# Side-chain chemistry at a nanobody interface with a ferredoxin subunit

## The target and its site

The target is the ferredoxin subunit of a non-heme iron oxygenase from a Chloroflexota bacterium, or possibly one domain of it. The binder is a nanobody of 122 residues.

Target sequence: MGFRAAEAAVAAADAAASGGGSGDDFEEVADSTVVPEGEVIGVDVAGQHVVVGRVDGQVYAIGGICTHQYAELEEGGLDGEIVMCPLHDSGFNIKTGAAVRLPASTPVPTYAVKEENGKIYVGRQPAAQS

Starting nanobody: QVQLVESGGGVVQAGGSLRLSCAASGSISRISPMAWYRQAPGNVRRLVAAINRLGTRTNYEDSVRGRFTISRDNAENTVSLQMNSLKPEDTAIYYCNVRFTGLGTKVFENSWGQGTQVTVSS

This is the structural model for those sequences.
């Protein structure tokens, strides 16, 4: 099994734990104050590991598992809008999920996110892979 | 609210093996990754190995790849580290780490074991 197939299997396993639903199904995950500007946190969204971060006042959500060696991305922090993997310095754009720093080359999924009444909500379904 | 019980450390000759074990208990809704870190004298605590919730993915520090194997038993909320071909540079305090959500929360928090000493003599 190649690395791409293994990475897809991990993402599929995380998504399968969600129990399904539309992309407009939201789950409250945290108070807004838990994610200051330039920081990331890891959250459980319907059994999925998701990273939420704040860039220029806005929150974004992506799959929280590095596609290279499967490290948790919230441990690596943000460099601008790039979420860094703590293990080998892979990087993912927090707005798009794109792998933008090697060695990771496979993107992570994105999640819908909204911030209302001092709370952060994340969609239970990842965005369709483009 | 999460208690971690570590075991399996000790003194071993170079080339030998040890198996570390860590069991998590308490008010836990979900344990996502479980991991082992180590801290050698005068150094920061560093990741050794981690394993995802389903046990389908692992990652290892480069210096231990091929020698150490992480595994987990979700029925017992236990993570283990099989350490083979031990070298003096593996000497460190090894810490169990679990990332978890408590009952009624969605944000992952860390819990750390108290550490277990591994000493490898040449």
């Amino acid at each position: 099994m190649g690395f791409r197939a293994a990475e897809a299997a991990v993402a599929a396993a995380d998504a399968a734990a969600s129990g399904g639903g539309s992309g407009d199904d939201f789950e409250e995950v945290a108070d807004s104050t838990v994610v200051p500007e330039g920081e990331v946190i890891g959250v459980d969204v319907a059994g999925q590991h998701v990273v939420v971060g704040r860039v220029d006042g806005q929150v974004y959500a992506i799959g929280g598992i590095c596609t290279h060696q499967y490290a948790e991305l919230e441990e690596g922090g943000l460099d601008g809008e790039i979420v860094m993997c703590p293990l080998h310095d892979s990087g993912f754009n927090i707005k798009t999920g794109a792998a933008v720093r090697l060695p990771a080359s496979t993107p992570v999924p994105t999640y819908a996110v909204k911030e209302e009444n001092g709370k952060i909500y994340v969609g239970r379904q990842p965005a369709a892979q483009s | 609210q999460v208690q971690l019980v570590e075991s399996g450390g000790g003194v071993v000759q170079a080339g030998g093996s040890l198996r570390l074990s860590c069991a998590a208990s308490g008010s836990i809704s979900r344990i996502s990754p479980m991991a082992w870190y180590r801290q050698a004298p005068g150094n920061v605590r560093r990741l050794v190995a981690a394993i995802n919730r389903l046990g389908t993915r692992t990652n290892y520090e480069d210096s231990v790849r091929g020698r150490f194997t992480i595994s987990r038993d979700n029925a017992e909320n236990t993570v283990s580290l099989q350490m083979n071909s031990l070298k003096p540079e593996d000497t460190a305090i090894y810490y169990c780490n679990v990332r978890f959500t408590g009952l009624g929360t969605k944000v992952f928090e860390n819990s750390w074991g108290q550490g277990t000493q591994v000493t490898v003599s040449s």

The site takes in target strand residues E27 to A30, I41 to D44 and H49, loop residues G47, Q69, Y70, E72 and L87, and the helical pair E74 and E75. Numbering runs sequentially along each chain and follows no antibody scheme. All structures and binding changes described here are computed, not measured. Each candidate is built on, and compared with, the best design so far, called the current lead.

## Positions in the binder's CDR1 and CDR3

The starting nanobody has no reliably predicted pose, so its residues have no assignable contacts. The first candidate, R30K+F108K, puts lysine in both CDR1 and CDR3. In predicted binding, this variant is impaired. Its placement is also uncertain, so contacts cannot explain the decline.

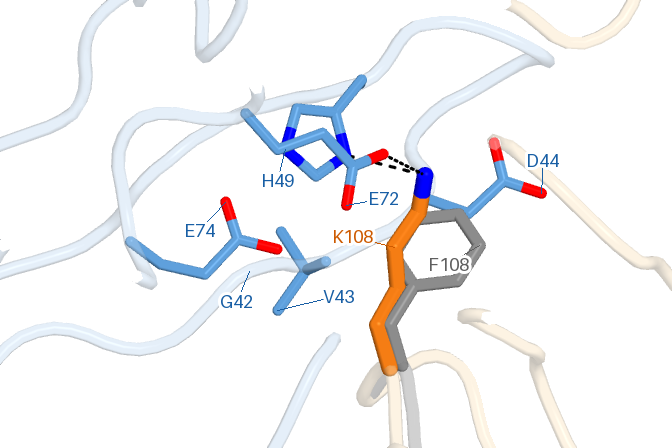
The F108K mutation with target G42, V43, D44, H49, E72 and E74, showing the old side chain in gray, the new one in orange and target residues in blue. These views use one predicted model apiece and draw its polar contacts as dashes; the description keeps to bonds found in a majority of the models.

R99H replaces a CDR3 arginine with a shorter, mostly neutral ring. Carrying R99H, the binder is predicted to interact more weakly than the current lead. No dependable pose emerges, though giving up positive charge may be costly against an acidic site.

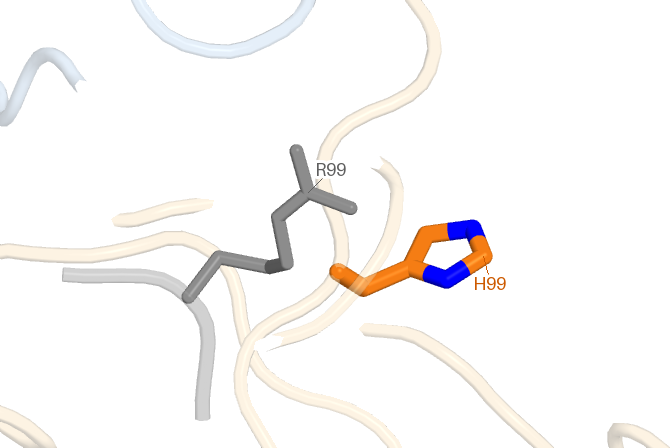
R99H, with the old binder laid onto the new pose and no target residue close enough to draw.

R30H+R99L exchanges both arginines for histidine and leucine, respectively. Predicted engagement of the target wanes. The binding mode stays unresolved, and the effects of the two mutations cannot be separated.

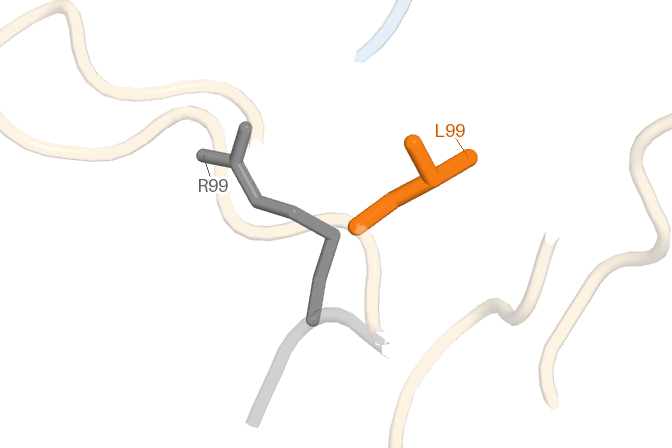
R99L, with the old binder laid onto the new pose and no target residue near enough to show.

R99Y+F108N makes position 99 aromatic and position 108 small and polar. Binding is computed to be impaired, again without a trustworthy pose. Every candidate lacking R99 has so far declined, which hints that its charge is useful.

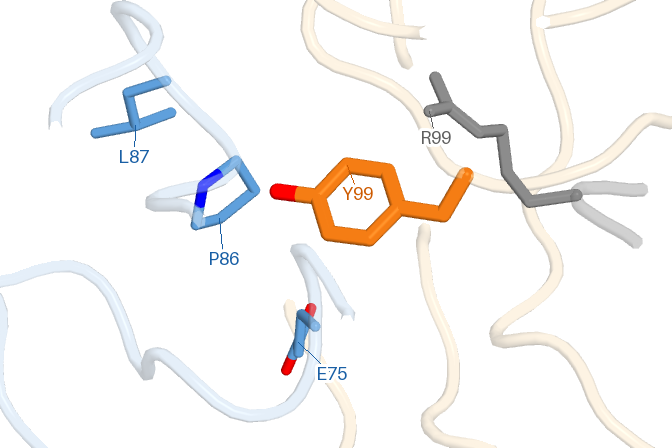
R99Y with target E75, P86 and L87, the old binder being laid onto the new pose.

R30D reverses a charge in CDR1. With it, the binder forms a predicted interaction that roughly matches that of the current lead, and the mutation is not retained. The pose is still undefined, but a positive charge at position 30 appears dispensable in this background.

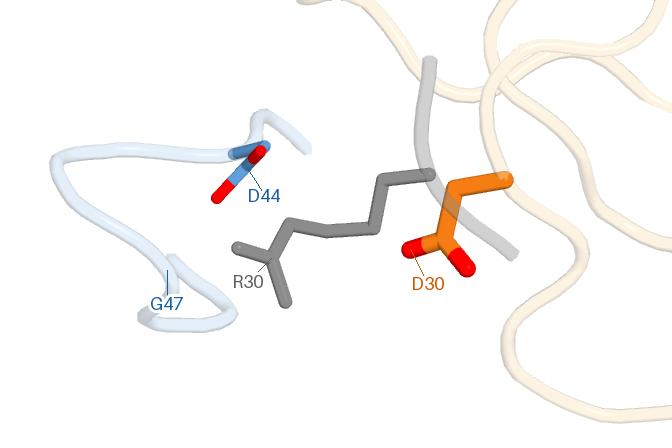
R30D with target D44 and G47.

F108S trades the CDR3 phenyl ring for a small hydroxyl side chain. Modelled engagement wanes, and the starting sequence remains the lead. No contacts can be assigned, although this single mutation suggests that the ring contributes.

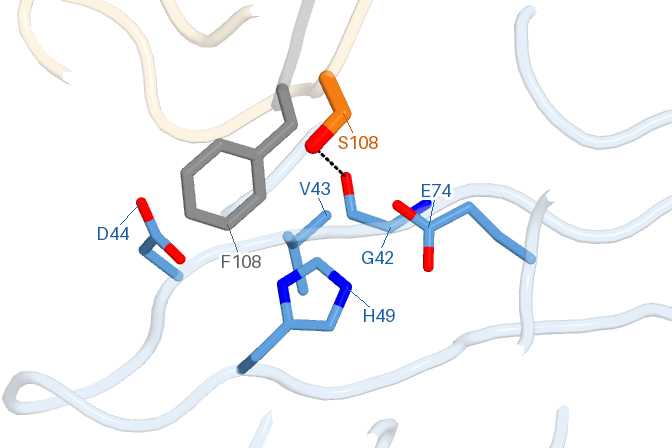
F108S with target G42, V43, D44, H49 and E74.

## CDR2 and the loops beside it

R30V+R57M replaces arginines in CDR1 and CDR2, neither with a known partner, by hydrophobic residues. Predicted binding is improved, and this candidate becomes the current lead. A defined pose now appears, in which M57 rests against target Y70 and V30 only grazes target D44. Methionine's flexible, nonpolar chain suits an aromatic face, but either mutation could be responsible for the gain.

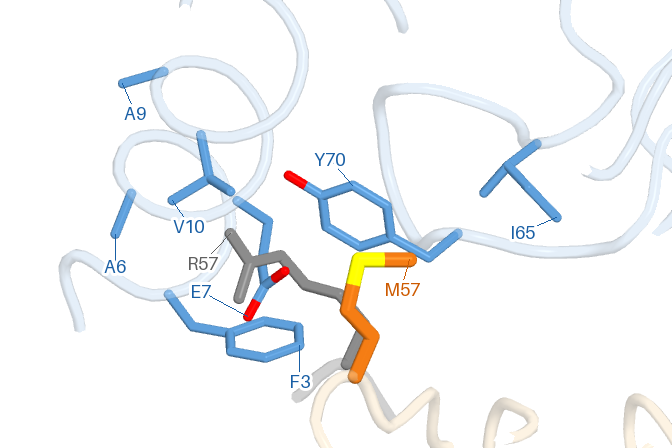
R57M with target residues including F3, V10, I65 and Y70.

In T56W+F108T, the mutated CDR2 threonine has no consistent target contact. F108, by contrast, lies against target G42, V43, D44 and H49 and forms a backbone-to-backbone hydrogen bond with G42. Carrying both mutations, the binder is predicted to interact far more weakly than the lead. It can no longer be placed reliably. Threonine probably covers too little of the surface that the ring occupied, though the bulky tryptophan may also interfere.

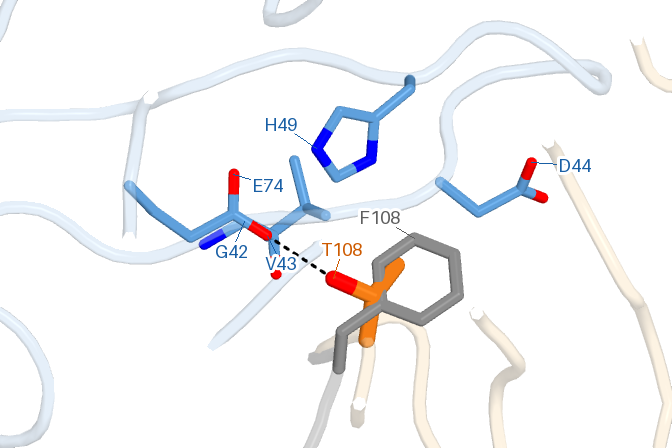
F108T with target G42, V43, D44, H49 and E74.

M57R+N110H alters the methionine lying against target Y70 and a CDR3 asparagine that hydrogen-bonds to target E75. Predicted engagement wanes, and the lead stands. The pose shifts, with R57 hydrogen-bonding to Y70 and H110 scarcely reaching E75. Loss of the asparagine's bond is a plausible cause, but neither mutation is tested alone.

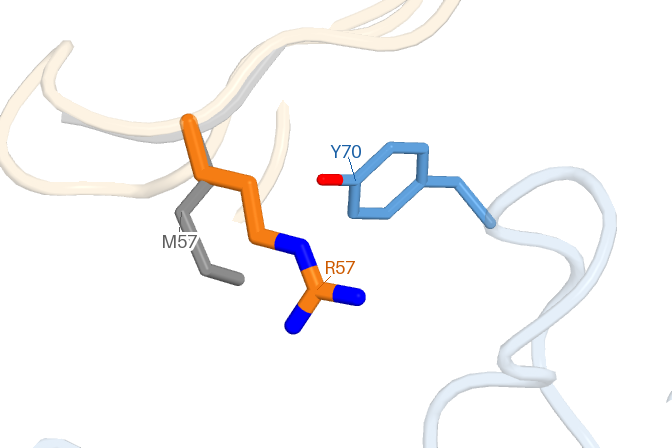
M57R with target Y70, the old binder being laid onto the new pose.

## The target's glutamate cluster and the G42 strand

P33R replaces a CDR1 proline that sits against target E72. Predicted binding is greatly improved, and the mutation is carried into a new lead. R33 keeps that contact, adds a backbone hydrogen bond to E72 and forms a salt bridge with target E75. Its neighbour S32 also gains a hydrogen bond to E72.

Proline lacks a backbone NH and restricts loop geometry, so the mutation probably both frees the backbone to bond and brings positive charge to the glutamates. These gains apparently outweigh the loss of packing between binder L47, N59 and R99 and target L87, Q69 and E72, respectively.

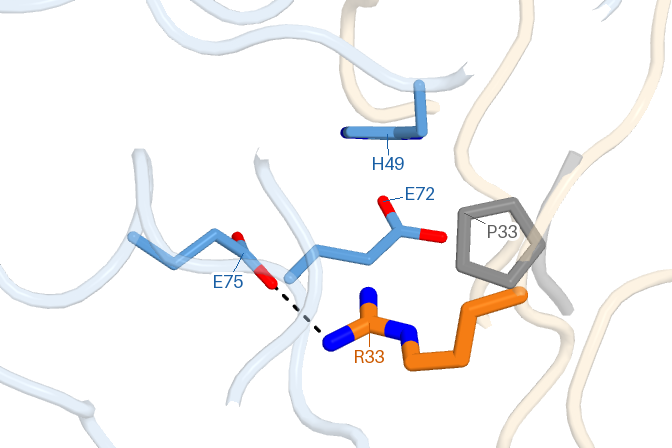
P33R with target H49, E72 and E75.

F108H substitutes a smaller, polar ring for the phenylalanine that covers target G42 to D44 and H49. The resulting interaction is computed to be far weaker than that of the current lead, and the pose becomes uncertain. Histidine could in principle make the same backbone bond to G42, so the loss points to the side chain. The larger hydrophobic ring probably holds this stretch of CDR3 against the target strand.

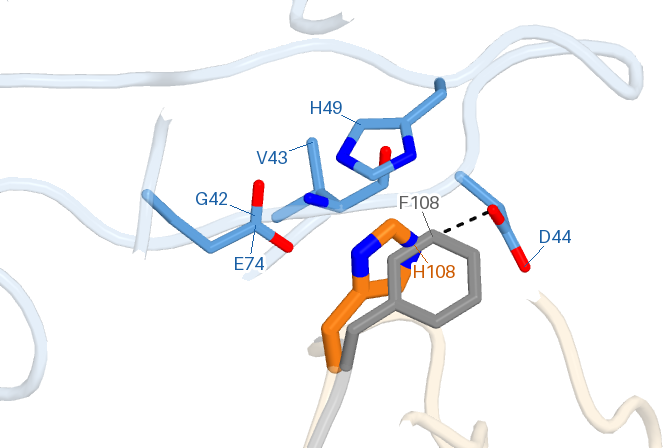
F108H with target G42, V43, D44, H49 and E74.

R33P+R53S removes the arginine that engages target E72 and E75, along with a CDR2 arginine that forms a salt bridge with target D44. Modelled engagement wanes sharply. In the shifted pose, P33 merely rests against E72, S53 finds no regular partner and S32 loses its hydrogen bond, while binder L47 and R99 regain their earlier packing. Restoring proline undoes a large gain and could explain the drop by itself, so the value of R53 remains uncertain.

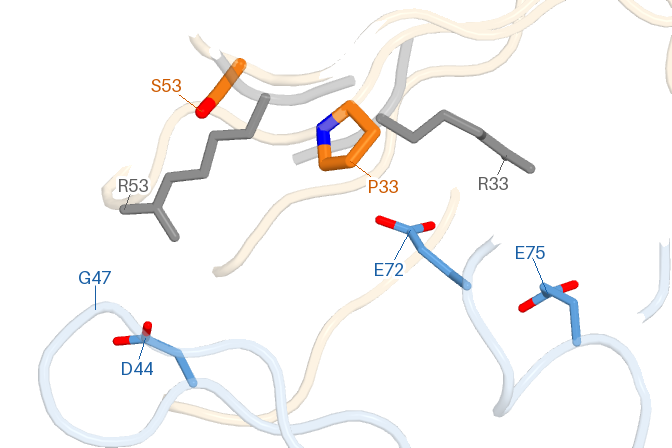
R33P+R53S with target D44, G47, E72 and E75.

R33A+R99F again changes the arginine bound to target E72 and E75. It also replaces R99, which forms salt bridges with E72 and E74 and lies along E74 and E75. Predicted binding is severely impaired, and no dependable pose remains. Alanine keeps a backbone NH, but neither new side chain can pair with a carboxylate. The glutamate cluster therefore seems to need positive partners, although the share of each position is unknown.

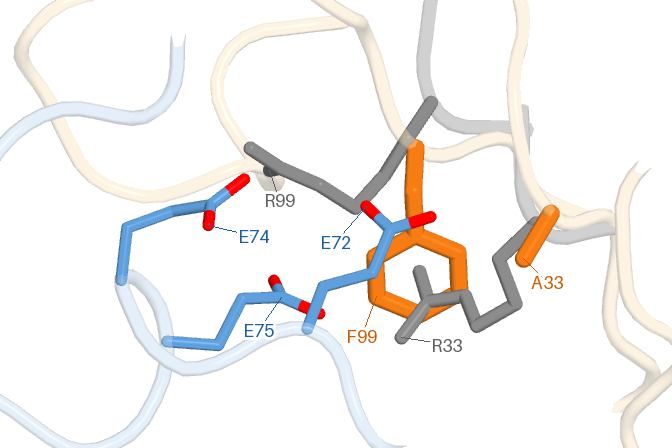
R33A+R99F with target E72, E74 and E75, the variant being laid onto the earlier design's pose.

S32K puts a long, positive side chain in place of the serine that hydrogen-bonds to target E72. Carrying S32K, the binder is predicted to interact much more weakly than the lead. K32 only brushes target H49 and E72, and both the R33 backbone bond to E72 and the R53 salt bridge with D44 disappear. A new contact between binder V107 and target A30 does not compensate. Lysine is probably too long for this position and disturbs its neighbours, despite its complementary charge.

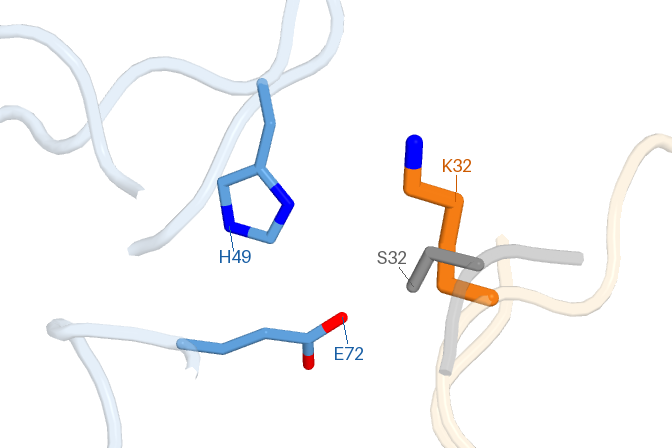
S32K with target H49 and E72.

V107T+F108R changes adjacent CDR3 residues, the valine lying against target I41 and the phenylalanine spanning G42 to D44 and H49. Computed engagement falls steeply, and the pose is unresolved. Both mutations put polar groups where nonpolar side chains were packed. The result agrees with the other substitutions of F108, so it says little about V107 alone.

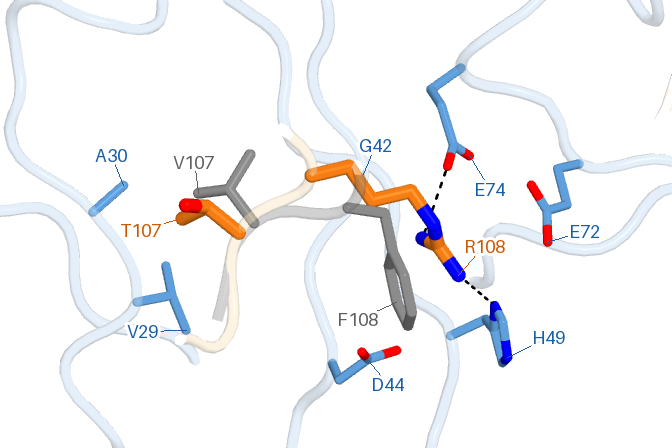
V107T+F108R with target V29, A30, G42, D44, H49, E72 and E74.

R33K+M57R exchanges the arginine at target E72 and E75 for lysine, and returns the methionine at target Y70 to arginine. Predicted binding is improved, and this candidate becomes the lead. K33 preserves the packing and backbone bond with E72 and the salt bridge with E75, while R57 lies against Y70. The contacts are essentially unchanged, so they do not explain the gain or assign it to either mutation. The result does show that M57R, earlier part of an unfavorable pair, is tolerated in this background.

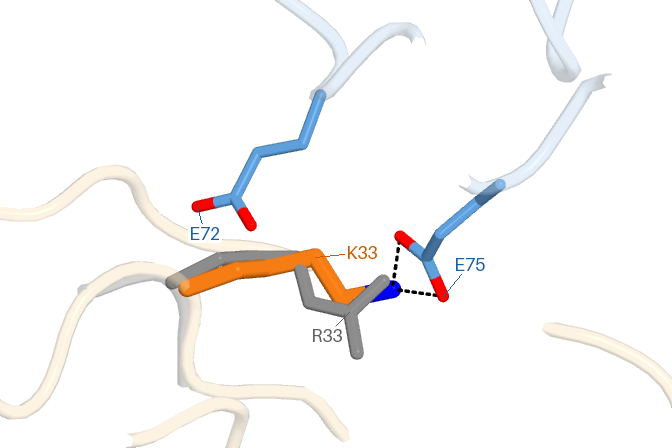
R33K with target E72 and E75.

## The assembled interface

The R33K+M57R candidate is the best design overall, with a confidently modelled interface and far better predicted binding than the start. Because position 57 has reverted, its net mutations are R30V+P33K.

Final nanobody: QVQLVESGGGVVQAGGSLRLSCAASGSISVISKMAWYRQAPGNVRRLVAAINRLGTRTNYEDSVRGRFTISRDNAENTVSLQMNSLKPEDTAIYYCNVRFTGLGTKVFENSWGQGTQVTVSS

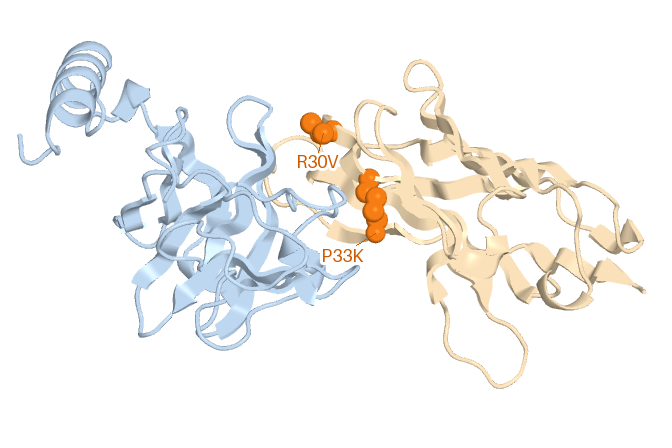
The whole final complex, with the target in pale blue, the binder in pale orange and side chains that differ from the start as orange spheres.

The predictions favor positive side chains facing target E72, E74 and E75. These come from lysine or arginine at binder position 33, whose backbone also bonds to E72, and from arginine at 99. Beside them, position 32 is best left as a small hydrogen-bonding serine.

Along the target's G42 strand, the predictions favor phenylalanine at 108, since every candidate that replaces it declines. Binder V107 against I41, R53 paired with D44, and K106 bonded to E27 and the D44 backbone support this part of the interface. Nearer the target's loops, binder N59 contacts the Q69 backbone and L87. None of these supporting residues is tested alone. Target Y70 accepts either methionine or arginine at 57, while the role of V30 is unresolved.

The changes to avoid, on these predictions, are proline at 33, lysine at 32, loss of positive charge opposite the glutamates, and small, polar or charged replacements for F108.